# Changing a minibinder against a Streptomyces ATP-binding protein

The target is an ATP-binding protein from Streptomyces yangpuensis, or possibly one domain of it: MPVSRQQRFPQARASVRAARQFAGDALAEWGVSERRDDIRLCVSELAANAVLHGVPEGREFCVRLSLDEGVLWIEVRDSGPGRPVAERVGPEAQRGRGLWLVTTLADEFHIRGEGVGKSARAGFKTLSG

The starting design is a minibinder of 63 residues: MKEKFREKLFELLIAHRKKSVSSKLEIGKEFHKENPQFGVSDDEFEDFFFELMPGVIPVALNN

The site on the target is mostly helical. It includes a basic group (Arg13, Arg17, Arg20 and Arg40), the acids Asp37, Asp38 and Glu45, and the hydrophobic Leu41, Trp100, Leu101 and Leu105, with Arg97 on a loop. The binder faces it with helices 2 and 3.

None of these binders has been made or tested, so all structures and binding effects are predictions. Each mutant is built on the best design so far, called the template, and compared with it.

## Helix 3 and the target's arginines

Q: What happens when E46Q replaces an acid in the binder's helix 3 with its amide?

A: The mutant ranks lower, and the starting design remains the template. Glu46 forms salt bridges with the target's Arg20 and Arg40, whereas Gln46 makes only a hydrogen bond to Arg40. Since the side chains are nearly the same shape, the missing charge is the likely cause.

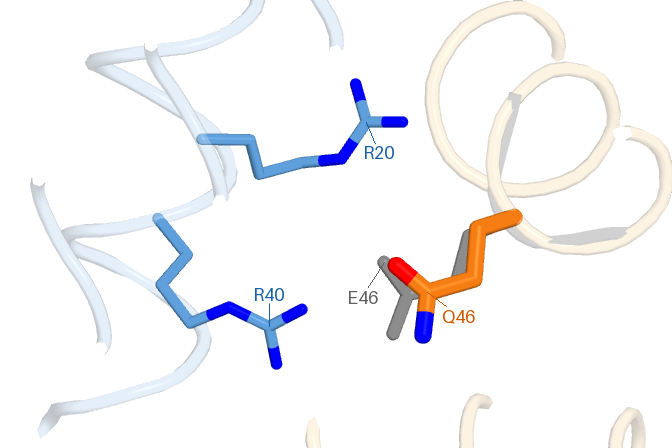
E46Q beside the target's Arg20 and Arg40, with the old side chain gray, the new one orange and target residues blue. These views use one predicted model apiece and draw its polar contacts as dashes; only those that persist from model to model count as bonds in the text.

Q: How do F50Y and V59A, both in helix 3, fare together?

A: They score about level with the template and are not kept. Phe50 lies against the target's Arg20, Arg40, Leu41 and Ser44, and tyrosine, with its added hydroxyl, retains these except Arg40. Val59 only grazes the target's Arg97, and alanine loses that touch. The pair seems tolerated, though the separate effects are unknown.

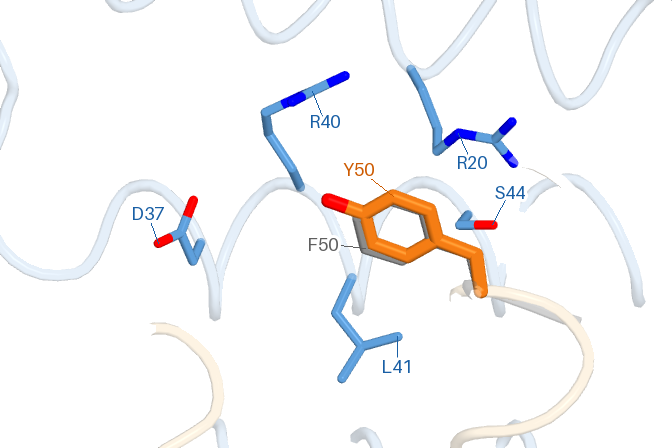
F50Y among the target's Arg20, Asp37, Arg40, Leu41 and Ser44.

Q: What does D47E, which lengthens an acid in helix 3, do?

A: It brings a large predicted loss. Asp47 pairs with the target's Arg17 and Arg20, but Glu47 pairs with Arg20 alone. The charge is the same, so the extra methylene probably carries the carboxylate away from the spot where it can serve both.

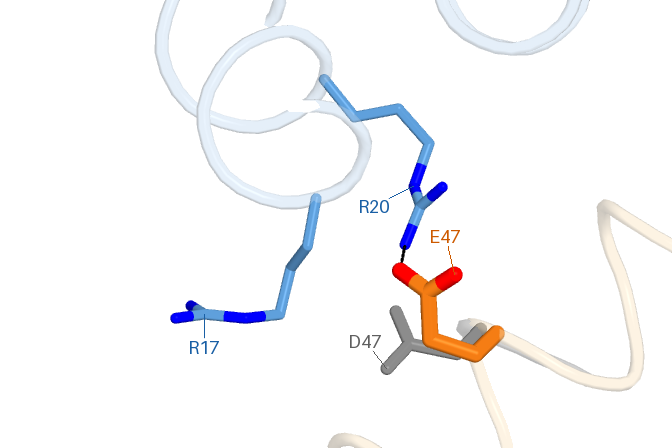
D47E with the target's Arg17 and Arg20.

Q: Suppose leucine goes into both helix 2 and helix 3, as V21L and D47L. What follows?

A: The mutant scores far below the template. It cannot be placed reliably on the target, so its contacts are unknown. In the template, Val21 rests against the target's Asp37 and Leu41, while Asp47 supplies charge to Arg17 and Arg20. Putting a hydrocarbon beside those arginines is a plausible cause, but V21L may contribute too.

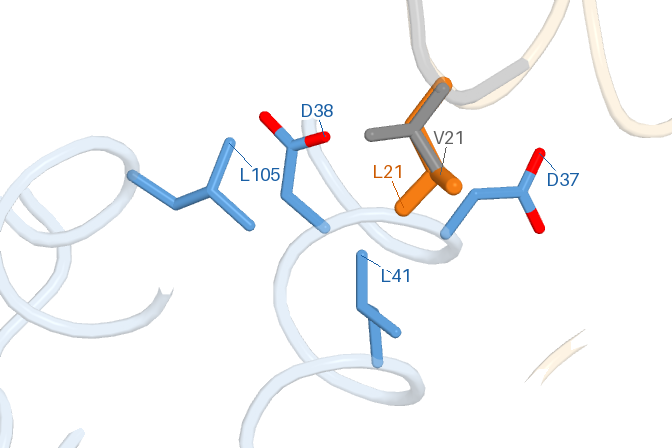
V21L, with the mutant laid onto the earlier design's pose, near the target's Asp37, Asp38, Leu41 and Leu105.

Q: What about shortening an acid further along helix 3, with E51D?

A: The ranking hardly moves, and the template stays. Glu51 forms a salt bridge with the target's Arg13, while the shorter Asp51 has no lasting contact with the target. This bridge apparently adds little, as is common for ion pairs exposed to water.

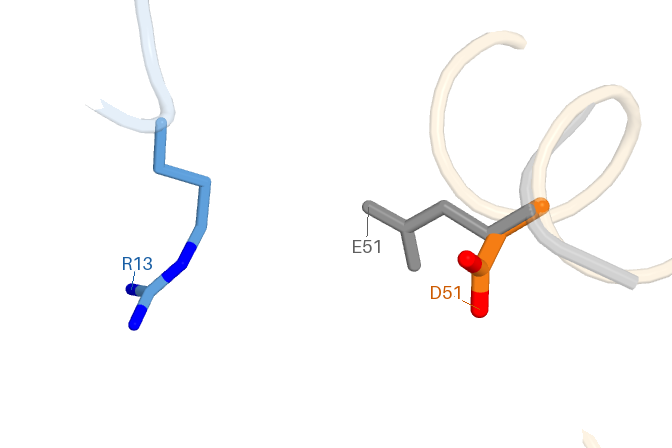
E51D and the target's Arg13.

## Helix 2, helix 3 and the loop between them

Q: What comes of combining V21I in helix 2 with G55A in helix 3?

A: The modelled interface improves, and this mutant becomes the template. Ile21 keeps valine's contacts with the target's Asp37 and Leu41 and also reaches Asp38 and Leu105. Gly55 has no regular partner, whereas Ala55 brushes the target's Arg97. Isoleucine may fill the space more fully, and alanine generally steadies a helix better than glycine, so either change could be responsible.

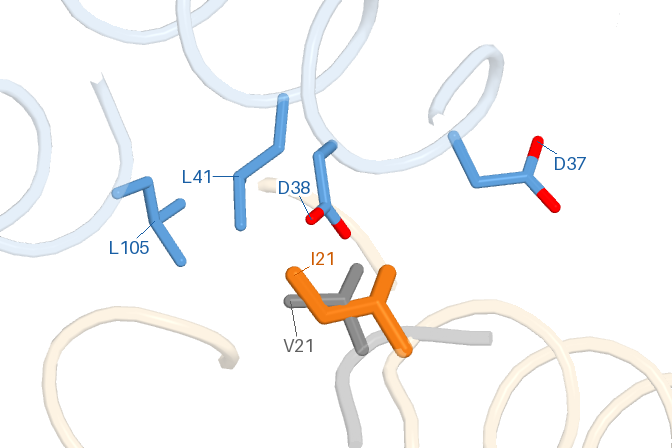
V21I with the target's Asp37, Asp38, Leu41 and Leu105.

Q: How does D47E behave on this new template?

A: It is expected to reduce affinity, though less sharply than before. Glu47 again holds the target's Arg20 and gives up Arg17. Elsewhere, the binder's Pro54 loses contact with the target's Leu101. The same pattern on two templates suggests that aspartate's length matters here.

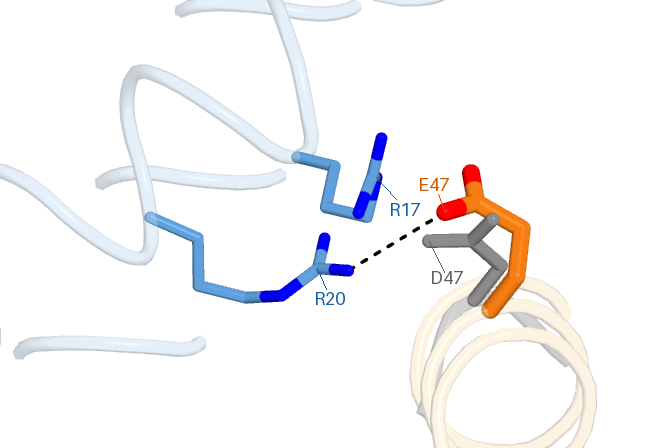
D47E on the new template, beside the target's Arg17 and Arg20.

Q: And if F50Y is paired with L61A, near the end of helix 3?

A: This mutant ranks lower and is set aside. Tyr50 again lacks phenylalanine's contact with the target's Arg40, and Ala61 still meets the target's Trp100, with less surface than leucine offers. The binder's Val59 gains contact with Arg97, but its Ile21 slips away from Asp38 and Leu105. The earlier tyrosine mutant was neutral, which casts suspicion on L61A, although the template and the accompanying change both differ.

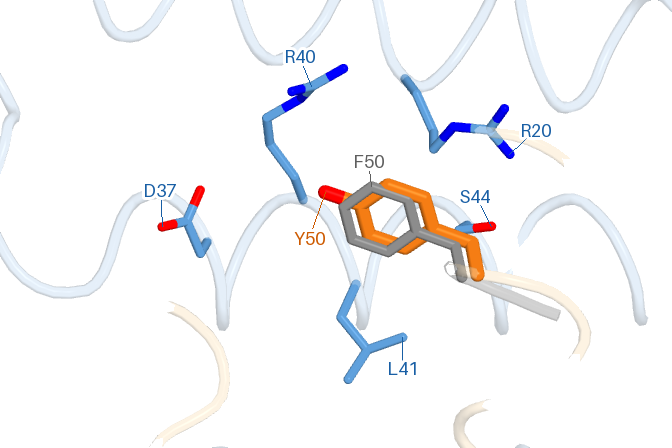
F50Y on the new template, surrounded by the target's Arg20, Asp37, Arg40, Leu41 and Ser44.

Q: What is the effect of S41T, in the binder's loop before helix 3?

A: There is no appreciable predicted change, and the template stands. Neither serine nor threonine engages the target from here, so the added methyl group presumably has little to act on.

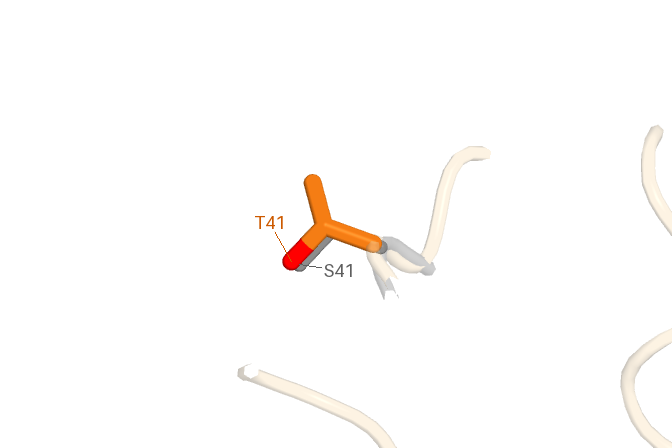
S41T, with no target residue close enough to be drawn.

Q: In helix 3, E44K reverses one charge and E46D shortens an acid. How does the pair rank?

A: It ranks about the same as the template and is not carried forward. Position 44 only skims the target's Arg17, whether it holds glutamate or lysine. Asp46 preserves the salt bridges to the target's Arg20 and Arg40. Set beside E46Q, this suggests that position 46 depends more on charge than on length.

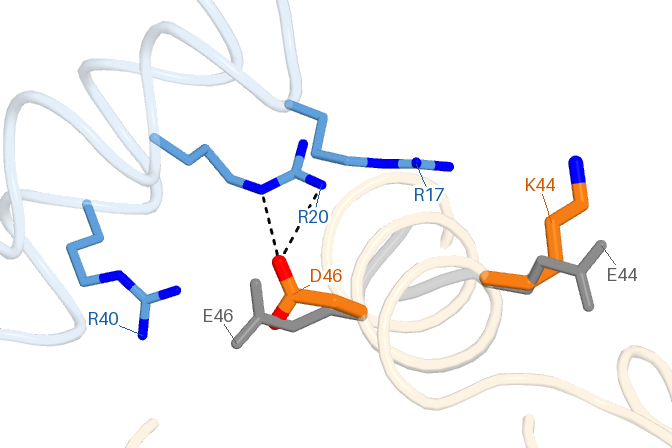
E46D and E44K near the target's Arg17, Arg20 and Arg40.

Q: What results when K24Q removes a positive charge from helix 2?

A: The result is a predicted gain, and Gln24 joins the template. Neither lysine nor glutamine makes a persistent contact with the target, so the contacts do not explain it. An effect on the binder's own helix or overall charge is possible.

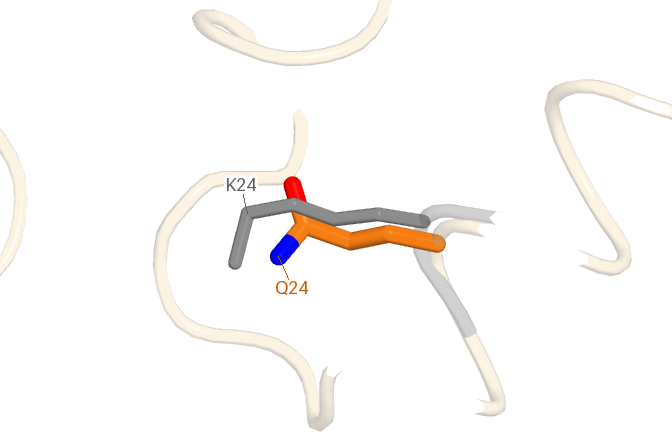
K24Q, which has no target residue near enough to show.

## Hydrophobic contacts and their polar neighbours

Q: How does the design respond to P58F, late in helix 3?

A: The mutant scores above the template and replaces it. Both Pro58 and Phe58 lie against the target's Trp100. Phenylalanine offers the indole a broader surface, but it also restores the backbone NH that proline lacks, which may suit the helix. This mutant cannot distinguish those explanations.

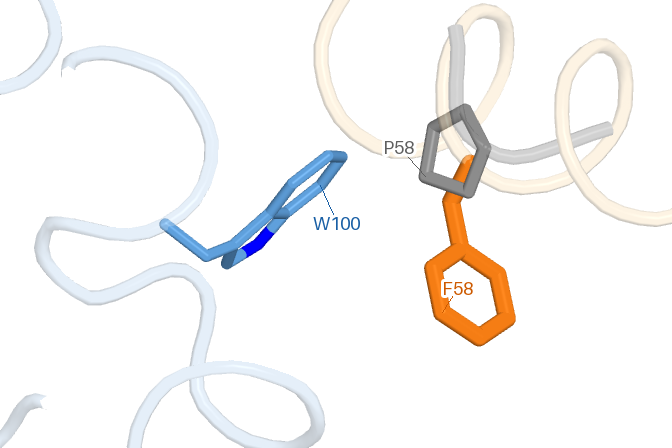
P58F next to the target's Trp100.

Q: What if F50L trades the aromatic ring in helix 3 for a branched aliphatic group?

A: The modelled interface deteriorates severely, so Phe50 stays. In the current template it contacts the target's Arg20, Arg40 and Leu41. Leucine misses Arg40, and the binder's Pro54 also parts from the target's Glu45. Tyrosine missed Arg40 too, with milder outcomes, so the cost here more likely comes from losing the broad, flat ring.

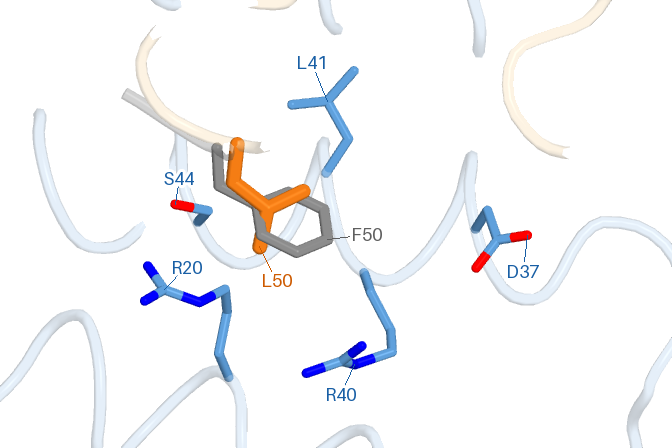
F50L amid the target's Arg20, Asp37, Arg40, Leu41 and Ser44.

Q: Where does S22T, in helix 2, leave the design?

A: It scores much as before, and serine is retained. Ser22 and Thr22 each form a hydrogen bond with the target's Asp37. The hydroxyl they share appears to do the job, with room for an extra methyl.

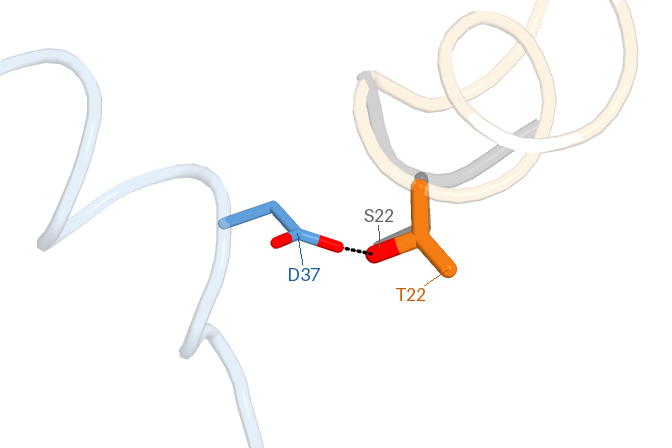
S22T beside the target's Asp37.

Q: What follows from E46R, a charge reversal in helix 3?

A: A large loss of affinity is predicted, and the mutant is dropped. No dependable binding arrangement emerges, so Arg46 cannot be assigned contacts. It puts a bulky positive group where glutamate paired with the target's Arg20 and Arg40, making repulsion a reasonable inference. That fits the loss with neutral glutamine and the tolerance of aspartate.

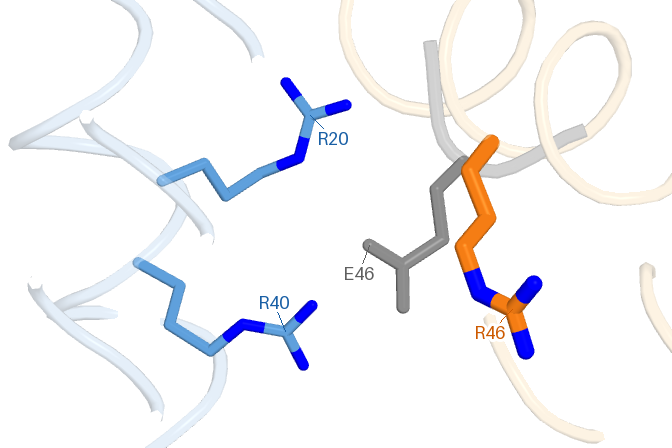
E46R with the target's Arg20 and Arg40.

Q: How does D43T, early in helix 3, compare with the template?

A: The two rank about equally, and Asp43 remains. Aspartate both leans against the target's Arg17 and forms a salt bridge with it, while threonine keeps only the close packing. The charge may be dispensable because the binder's Asp47 also pairs with Arg17.

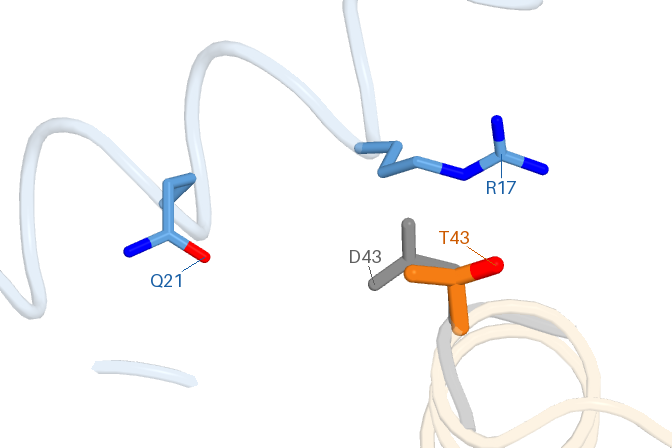
D43T near the target's Arg17 and Gln21.

Q: What do E34K in helix 2 and F58E in helix 3 do together?

A: They leave the predicted affinity essentially unchanged and are not adopted. Position 34 stays clear of the target with either residue. Glu58 still lies against the target's Trp100, presumably through its methylenes. Unless E34K masks a loss, position 58 does not need a ring, and the earlier gain may owe more to removing proline.

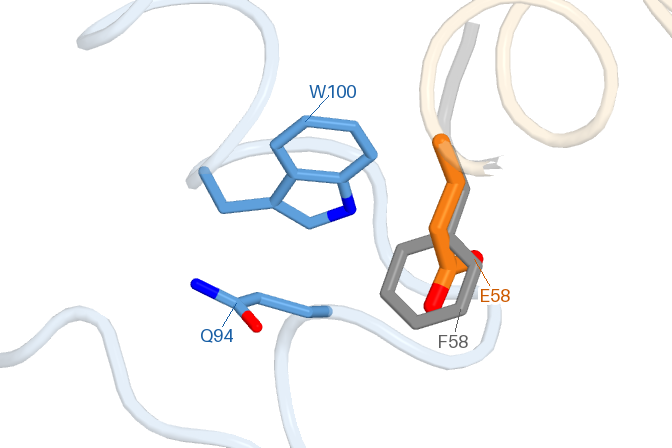
F58E with the target's Gln94 and Trp100.

## The interface as a whole

The best design carries V21I, K24Q, G55A and P58F. It ranks far higher than the starting design, and its interface is predicted with confidence.

Its sequence is: MKEKFREKLFELLIAHRKKSISSQLEIGKEFHKENPQFGVSDDEFEDFFFELMPAVIFVALNN

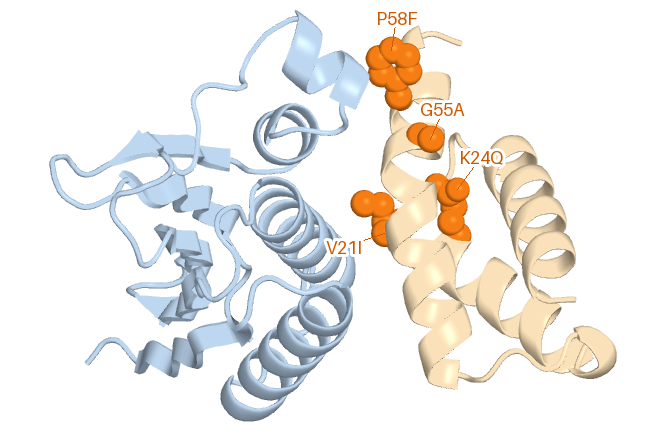
The whole final complex, with the target pale blue, the binder pale orange and side chains that differ from the start as orange spheres.

The predictions favor a binder that brings acids and an aromatic ring to the target's arginines. Binder position 46 needs a negative charge for Arg20 and Arg40, and either acid appears to serve. Position 47 prefers aspartate, which reaches both Arg17 and Arg20. Position 50 favors phenylalanine against Arg20, Arg40 and Leu41. The salt bridges from positions 43 and 51 each seem optional.

Around this centre, the favored design places Ile21 against the target's Leu41 and Leu105, and a small hydroxyl at position 22 beside Asp37. The binder's Met53, Pro54, Ile57, Phe58 and Leu61 extend the packing over the target's Leu41, Leu101 and Trp100. Ala55, Gln24 and a residue other than proline at 58 accompany predicted gains, perhaps through the binder's own structure, although Ala55 and Ile21 share their credit.

The predictions argue against a neutral amide or a positive charge at 46, a longer acid at 47 and leucine at 50. Leucine at 21 or 47 and alanine at 61 also call for caution, though each appears only alongside another change.